Researcher: The target is an HTH arsR-type domain-containing protein.

Target sequence: MQYERIFKALSDKTRLRILYVLLKAGKALCICEIMDALQLAHYNISRHMKDLKVTGLVNEKRVGKFIFYALDDSGNRFIKDIIKAVDSIPGNDFRDDMGRLKKRLSLREDNKCVIGILKNGISK

Starting nanobody sequence: QVQLVESGGALVQPGGSLRLSCAASGFNIRIVTFRWYRQAPGKEREWVAGMLASASSASYEDSVKGRFTISRDDARNTVYLQMNSLKPEDTAVYYCNVEYWGDYWGQGTQVTVSS

Structure prediction before any mutation:
């Protein structure tokens, strides 16, 4: 494990926001949900996810037609301590992200990710 | 591979206590929201208790508040349901549940409260 790569990944505000929303959600999130929570474009989230994946902090899994991300549960003591550090960040720093996430998650049907309804994803 | 295995169900007298266990594998229980459900014969499965990721809070169905306590042991990757002051209406199969990549359920453990 190259610990400097993990700290470099954590030194970015957007990657911290991603880790925080994944941790507090307590479940895998699809890329659309993360995009809506952070109000960032697909390519921006996707680049940051690539960086987080190579550190082992997050995993990616295809479920149906959606790509999901979740925190990695490697059991490594260092990774667990990193997750504890992220958990300790005051909630006020990410309040807007979490509010948008909660609103977006309320749109799930049978706990499955949906295409963004506010953009008329069902209409075309 | 995500797996959940419940244990600790038994026959007990009213007023007794039991501790249920749910051993988890394939994921870290710290990073998921964990729930206990129960299903009595002929009834729908009902939510009993839940614990948010990182153990920041726990919540309970009204009829078990003050009697049941959800907890976890990160070192053993196991979640517990301590059940005190058991009543006949607590008789059910108890299930643990996580939402991770999807919904995962254990096979359940039978709790029977009768004299």
């Amino acid at each position: 494990m190259q610990y400097e790569r993990i700290f470099k990944a954590l030194s970015d505000k957007t990657r911290l926001r991603i880790l925080y929303v994944l941790l507090k959600a307590g479940k895998a999130l699809c890329i659309c949900e993360i995009m809506d929570a952070l109000q960032l474009a697909h390519y921006n989230i996707s680049r940051h996810m690539k960086d987080l994946k190579v550190t082992g902090l997050v995993n990616e899994k295809r479920v149906g037609k959606f790509i999901f991300y979740a925190l990695d549960d490697s059991g490594n003591r260092f990774i667990k301590d990193i997750i504890k550090a992220v958990d300790s960040i005051p909630g006020n720093d990410f309040r807007d992200d979490m509010g948008r996430l909660k609103k977006r998650l309320s749109l799930r049907e049978d706990n499955k990710c949906v295409i963004g309804i506010l953009k008329n994803g069902i209409s075309k | 591979q995500v797996q959940l295995v419940e244990s600790g169900g038994a026959l007990v007298q009213p007023g007794g206590s039991l501790r249920l266990s749910c051993a988890a594998s394939g994921f870290n229980i710290r990073i998921v929201t964990f729930r206990w459900y129960r299903q009595a014969p002929g009834k729908e499965r009902e939510w009993v208790a839940g614990m948010l990721a990182s153990a920041s809070s726990a919540s309970y169905e009204d009829s078990v508040k003050g009697r049941f306590t959800i907890s976890r042991d990160d070192a053993r990757n196991t979640v517990y349901l301590q059940m005190n002051s058991l009543k006949p209406e607590d008789t059910a199969v108890y299930y643990c549940n996580v939402e991770y990549w999807g919904d995962y359920w254990g096979q359940g453990t039978q709790v029977t409260v009768s004299s």

Modeller: Nothing here is measured; every structure and outcome is predicted.

Researcher: Numbering sequentially along each chain, the binder's R30 forms a salt bridge with the target's D87. Is the R30K variant worse at binding than the starting design?

Modeller: Yes, it is predicted to be worse, and it has no reliable pose. Lysine keeps the charge, so a positive charge alone seems insufficient here. R30 stays.

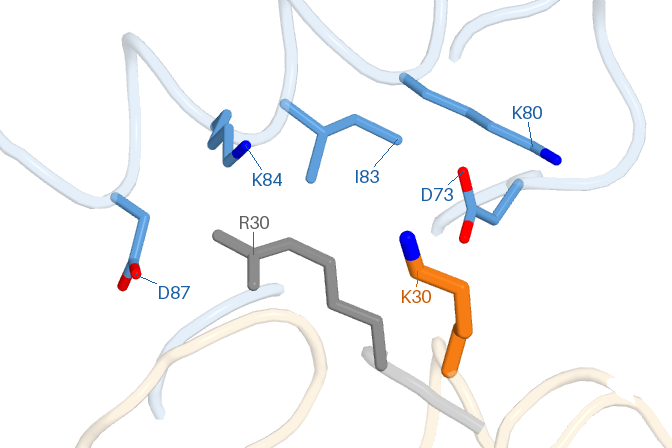
R30K near target I83 and D87, with the old side chain gray, the new one orange and target residues blue. These views use one predicted model apiece and draw its polar contacts as dashes; a bond that most other predictions lack is treated as absent in the text.

Researcher: The binder's E99 lies against target K27, pairs with its charge and hydrogen-bonds to N111. Would switching to E99L improve our hit?

Modeller: No, the prediction is a setback. The variant cannot be placed with confidence, plausibly because leucine offers neither the charge nor the hydrogen bond.

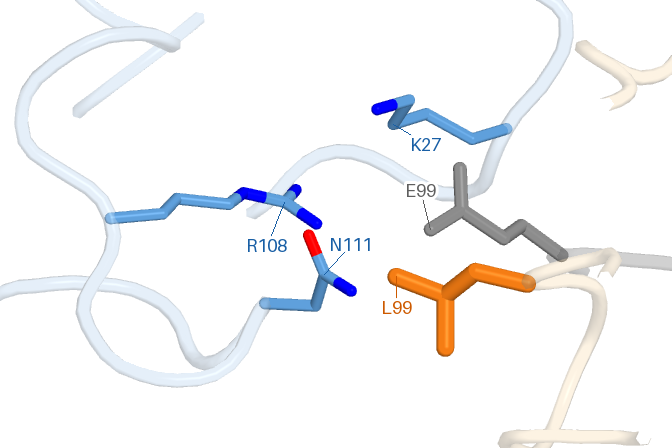
E99L beside target K27, R108 and N111.

Researcher: The binder's Y100 hydrogen-bonds to the backbone of target A28 and L71 and touches A70, while W101 covers target A28, N59 to K61 and F68 to A70. Is Y100G/W101I bad news for binding?

Modeller: Yes, the predicted news is bad, with no dependable pose. Removing both rings probably strips away packing against the target's strands, though neither change can be blamed alone.

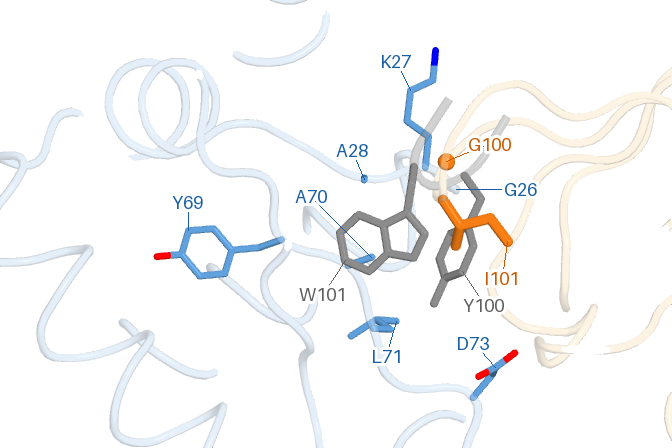
Y100G/W101I laid onto the earlier design's pose, near target A28, Y69, A70 and L71.

Researcher: The binder's R30 pairs with target D87, and its D103 just grazes target N111. Is the binder improved by R30W/D103Y?

Modeller: It appears so in the prediction, and this becomes the working design. W30 rests against target I83 and Y103 against N111, while the binder's Y100 gains packing and a hydrogen bond with target D73. The added aromatic contact may outweigh the lost salt bridge, but the credit cannot be divided.

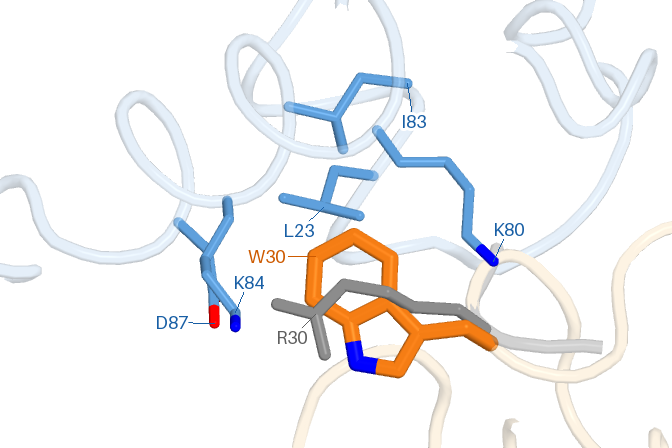
R30W among target L23, K80, I83 and D87.

Researcher: W30R/V32M replaces the tryptophan on target I83 and a valine that brushes target G26. Is this variant worse at binding than the working design?

Modeller: Yes, it is predicted to be far worse. There is no trustworthy pose to explain why. Losing the tryptophan's packing may contribute, as may the methionine.

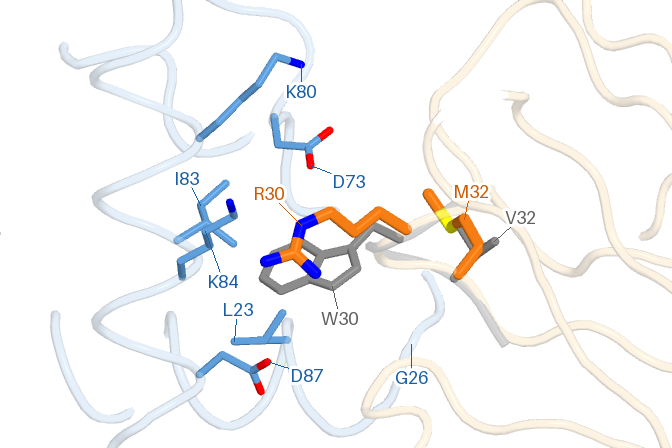
W30R/V32M near target G26, D73, I83 and D87.

Researcher: The binder's E99 still engages target K27 and N111. Would swapping the working design for its E99L variant improve our hit?

Modeller: No, a large setback is predicted, again without a reliable pose. Leucine loses in both backgrounds, which suggests this polar patch needs a complementary partner such as glutamate.

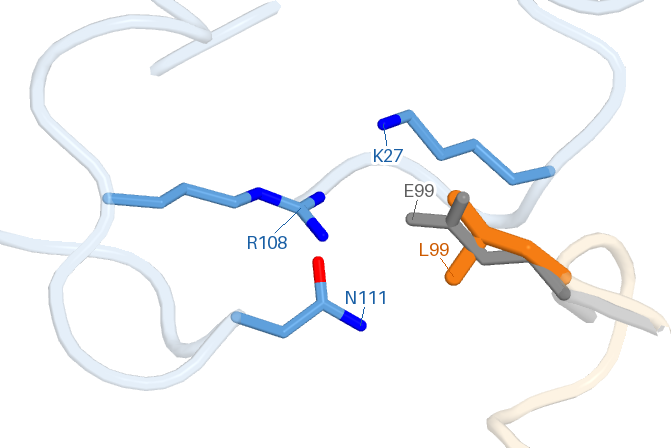
E99L laid onto the earlier design's pose, beside target K27, R108 and N111.

Researcher: The binder's V32 hardly reaches target G26. Is V32K bad news for binding?

Modeller: No, it is predicted to be good news, and it is kept. K32 lies against target D73 and forms a salt bridge, the likely source of the gain. The binder's T33 also adds hydrogen bonds to the backbone of target A25 and G26. Together these seem to outweigh the binder's R35 nearing the like-charged target K27, and its S54 and Y100 losing hydrogen bonds to target D87 and D73.

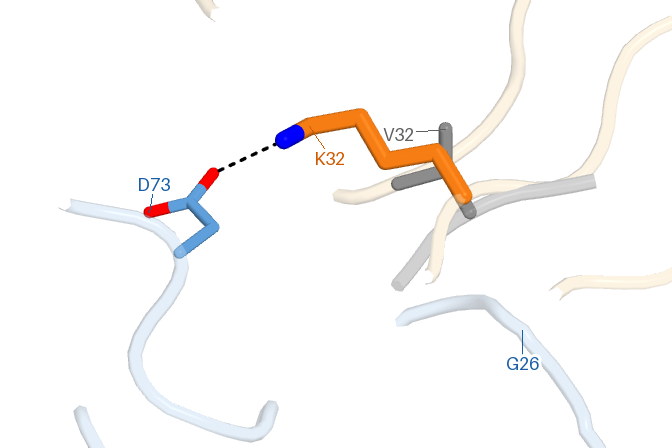
V32K beside target G26 and D73.

Researcher: The binder's I31 nestles against target L23, L71 and D73, while its S54 skims target K24 and D87. Is the binder improved by I31V/S54Y?

Modeller: It appears not; predicted binding worsens. Y54 settles against target L23, I83 and D87, but V31 makes only glancing contacts. Shortening the isoleucine may cost more than the tyrosine supplies, though this pair cannot establish that. Neither change is kept.

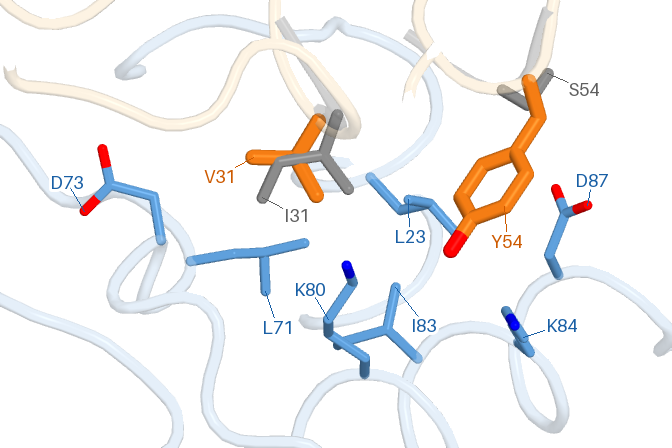
I31V/S54Y among target L23, L71, D73, I83 and D87.

Researcher: The binder's W101 spans target A28 and the strand segments N59 to K61 and F68 to A70. Is the W101L variant worse at binding than the working design?

Modeller: Yes, far worse in the prediction. Leucine retains only target K61 and A70, and the binder's neighbouring Y100 loses its packing against target G26 and K27. Leucine is hydrophobic but probably too small to cover this surface.

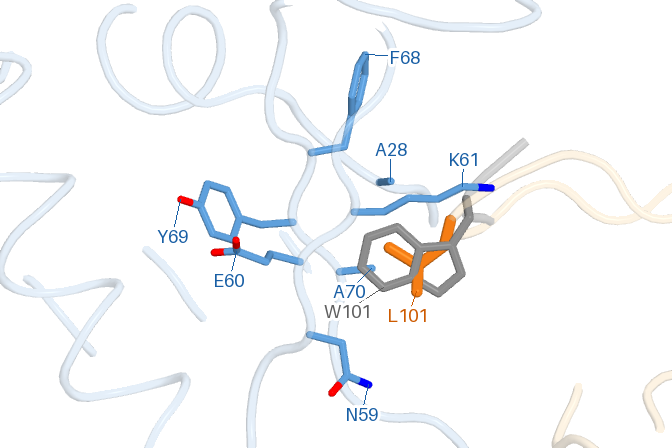
W101L against target A28, N59, K61, F68 and A70.

Researcher: W101M puts a flexible side chain on that same strand surface. Would adopting it improve our hit?

Modeller: No, it is a large predicted setback. Methionine reaches only target N59, K61 and A70. Elsewhere, the binder's S54 and E99 gain hydrogen bonds, while T33 loses its bond to target A25 and Y100 its packing against G26. Flexibility apparently cannot replace tryptophan's broad, flat ring system.

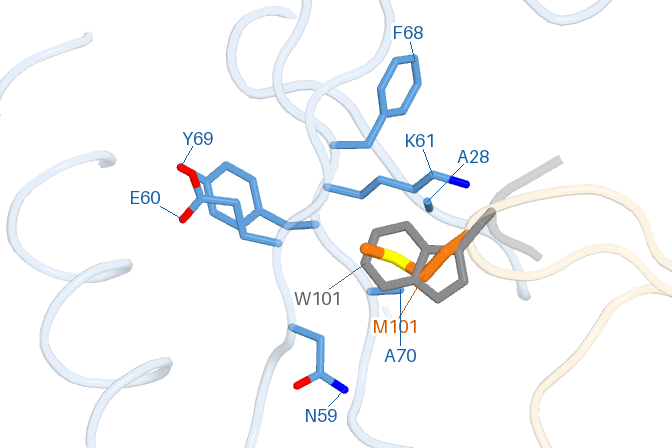
W101M against target N59, E60, K61, Y69 and A70.

Researcher: The binder's Y100 contacts target G26, K27, A70 and D73, and hydrogen-bonds to the backbone of A28 and L71. Is Y100W bad news for binding?

Modeller: No, the prediction is good news, so W100 joins the working design. It keeps that packing and the A28 bond, trades the L71 hydrogen bond for packing, and hydrogen-bonds to D73. The binder's S54 also settles against target L23. The larger ring probably fills the site more fully.

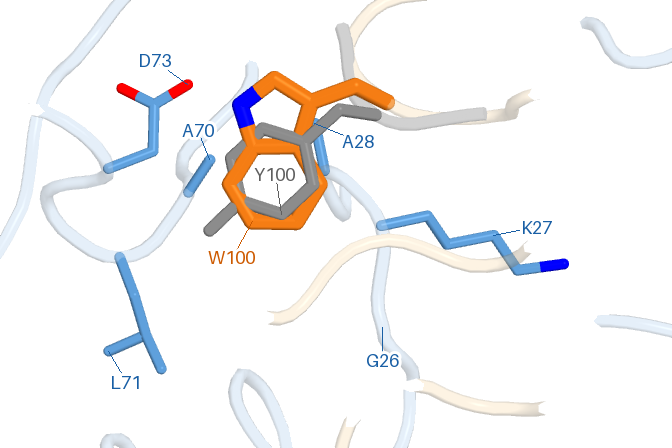
Y100W among target G26, K27, A28, A70, L71 and D73.

Researcher: The binder's N28 only brushes the target loop at D73, S74 and G75. Is the binder improved by N28H?

Modeller: It appears not; predicted binding is about the same. Histidine leans on target S74 and hydrogen-bonds to its backbone, and the contacts don't explain why that brings no gain. N28 stays.

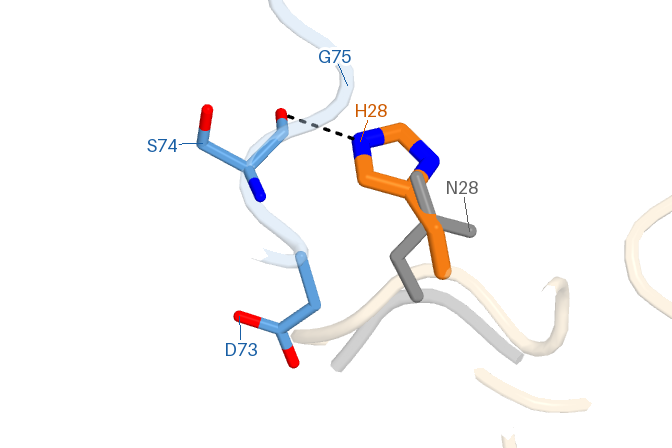
N28H beside target D73, S74 and G75.

Researcher: The binder's K32 lies along target D73 and pairs with its charge. Is the K32Y variant worse at binding than the working design?

Modeller: Yes, it is computed to be far worse. Tyrosine contacts target G26, K27 and D73 and bonds to the L71 backbone, but the salt bridge is gone. The binder's W100 also loses its packing against G26 and K27, and T33 loses a hydrogen bond to G26. The ring probably competes with its own neighbours for the same target loop.

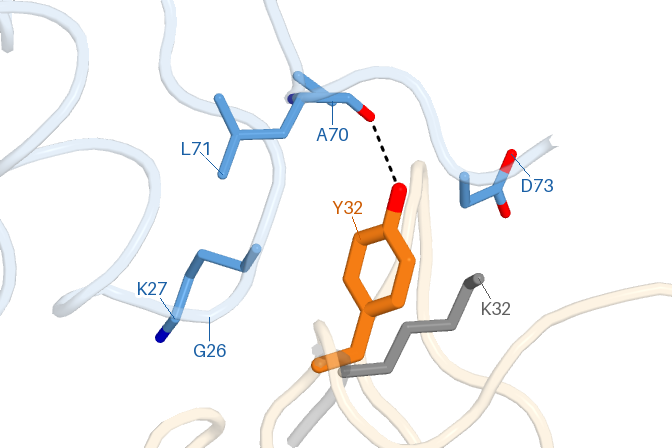
K32Y near target G26, K27, L71 and D73.

Researcher: The binder's Y103 rests on target N111. Would swapping to the Y103F variant improve our hit?

Modeller: No, it is predicted to be a lateral change. Phenylalanine also rests on N111, although the binder's S54 loses its packing against target L23. The hydroxyl seems dispensable, but the working design keeps Y103.

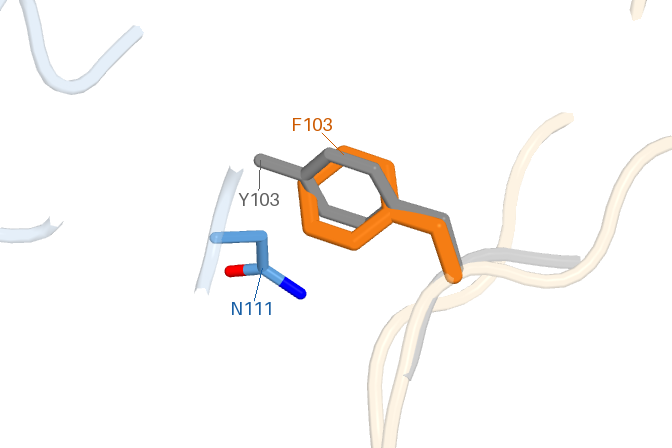
Y103F beside target N111.

Researcher: The binder's W100 sits against target G26, K27, A70, L71 and D73, with hydrogen bonds to A28 and D73. Is W100H bad news for binding?

Modeller: Yes, very bad news in the prediction. Histidine merely grazes target K27, A28 and D73. The binder's E99 loses a salt bridge with target R108, and S54 its packing against L23. The smaller, more polar ring likely leaves the site underfilled.

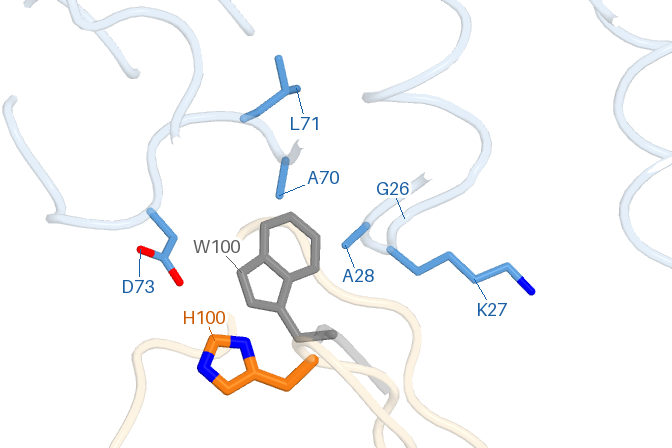
W100H among target K27, A28, A70, L71 and D73.

Researcher: The binder's L52 scarcely meets target A25, while its S54 touches target L23 and hydrogen-bonds to that residue's backbone. Is the binder improved by L52I/S54T?

Modeller: It appears so; predicted binding improves, and both changes are carried forward. I52 lightly touches target K24 and A25, and T54 stays against L23 without the hydrogen bond. These contacts don't explain the gain or single out either change.

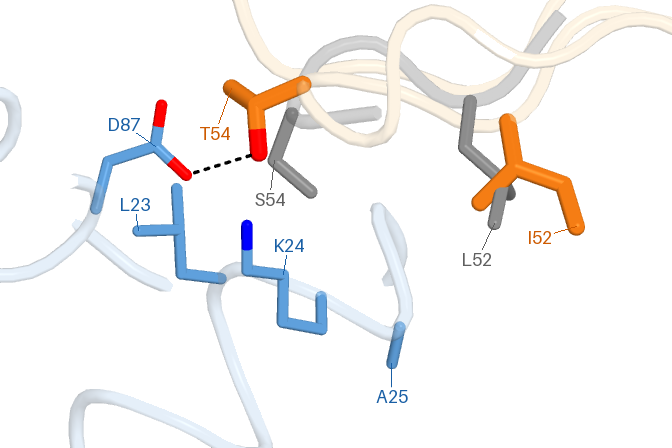
L52I/S54T near target L23, K24, A25 and D87.

Researcher: The binder's T54 now sits against target L23. Is the T54Y variant worse at binding than the working design?

Modeller: No, it is predicted to be better, and it is kept. Y54 stretches across target L23, I83 and D87, with a backbone hydrogen bond to K24. The binder's N28 gains a bond to the target's S74 backbone and W30 reaches G75, although W100 loses its hydrogen bond to D73. The ring probably helps by covering more of the target's helices. That also points to I31V as the liability in I31V/S54Y, though the background differs.

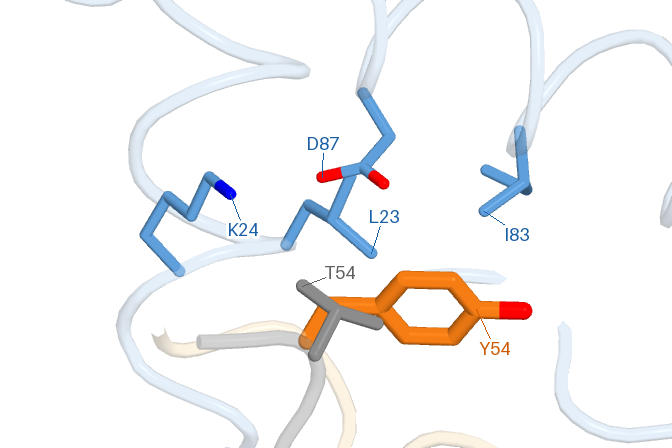
T54Y against target L23, K24, I83 and D87.

Researcher: The binder's W100 still contacts target G26, K27, A70, L71 and D73, and bonds backbone to backbone with A28. Would moving to W100F improve our hit?

Modeller: No, a setback is predicted. Phenylalanine keeps all of these except L71. The binder's W30 also loses its hold on target D73 and G75, while Y103 gains a hydrogen bond to N111. Since tyrosine and histidine also trail tryptophan here, ring size seems to matter.

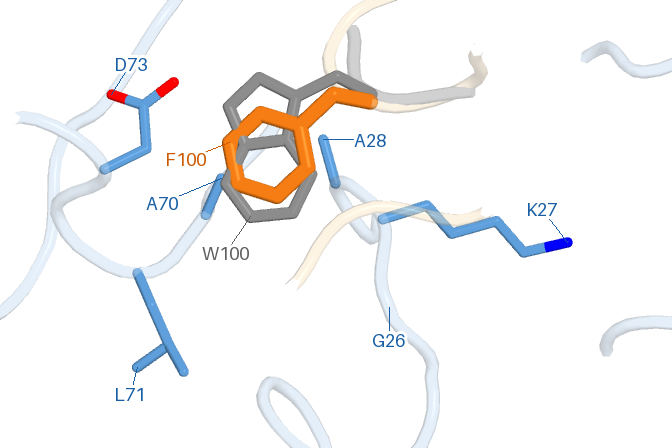
W100F among target G26, K27, A28, A70, L71 and D73.

Researcher: Which design comes out best overall?

Modeller: The one carrying R30W/V32K/L52I/S54Y/Y100W/D103Y. It is predicted to bind far better than the start, and its interface is modelled with confidence.

Final sequence: QVQLVESGGALVQPGGSLRLSCAASGFNIWIKTFRWYRQAPGKEREWVAGMIAYASSASYEDSVKGRFTISRDDARNTVYLQMNSLKPEDTAVYYCNVEWWGYYWGQGTQVTVSS

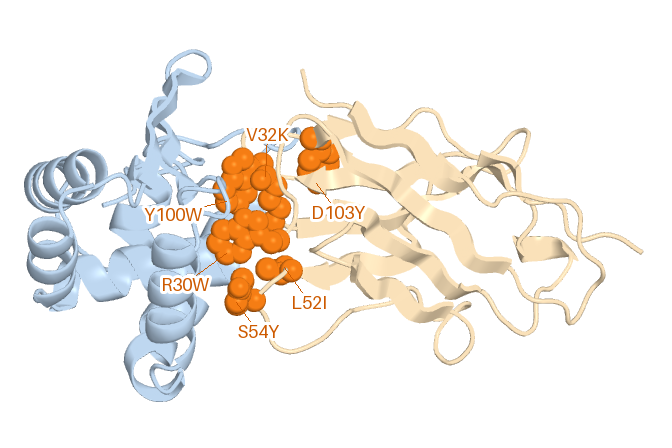
The whole final complex, with the target pale blue, the binder pale orange and side chains that differ from the start as orange spheres.

Researcher: What does this target want from a binder?

Modeller: The predictions favor broad aromatic side chains supported by well-placed charges. In CDR3, that means W101 across the target's strands and W100 between the target's G26 to A28 loop and A70 to D73. The binder's E99 meets the positive K27 and R108 of the target, and its K32 meets the negative D73.

Toward the target's helices, they favor Y54 over L23, I83 and D87. The binder's W30 and I31 add hydrophobic bulk against target I83, though their support comes from paired changes. The binder's T33 hydrogen-bonds to the target backbone at A25 and G26, but no variant tests it. There is more freedom at binder position 28, where asparagine and histidine are comparable, and at 103, where tyrosine and phenylalanine are.

The predictions argue against smaller side chains at binder positions 100 and 101, leucine at 99, lysine at 30, tyrosine at 32 and probably valine at 31. They also suggest that a new contact is worth little if it displaces those a neighbour already makes.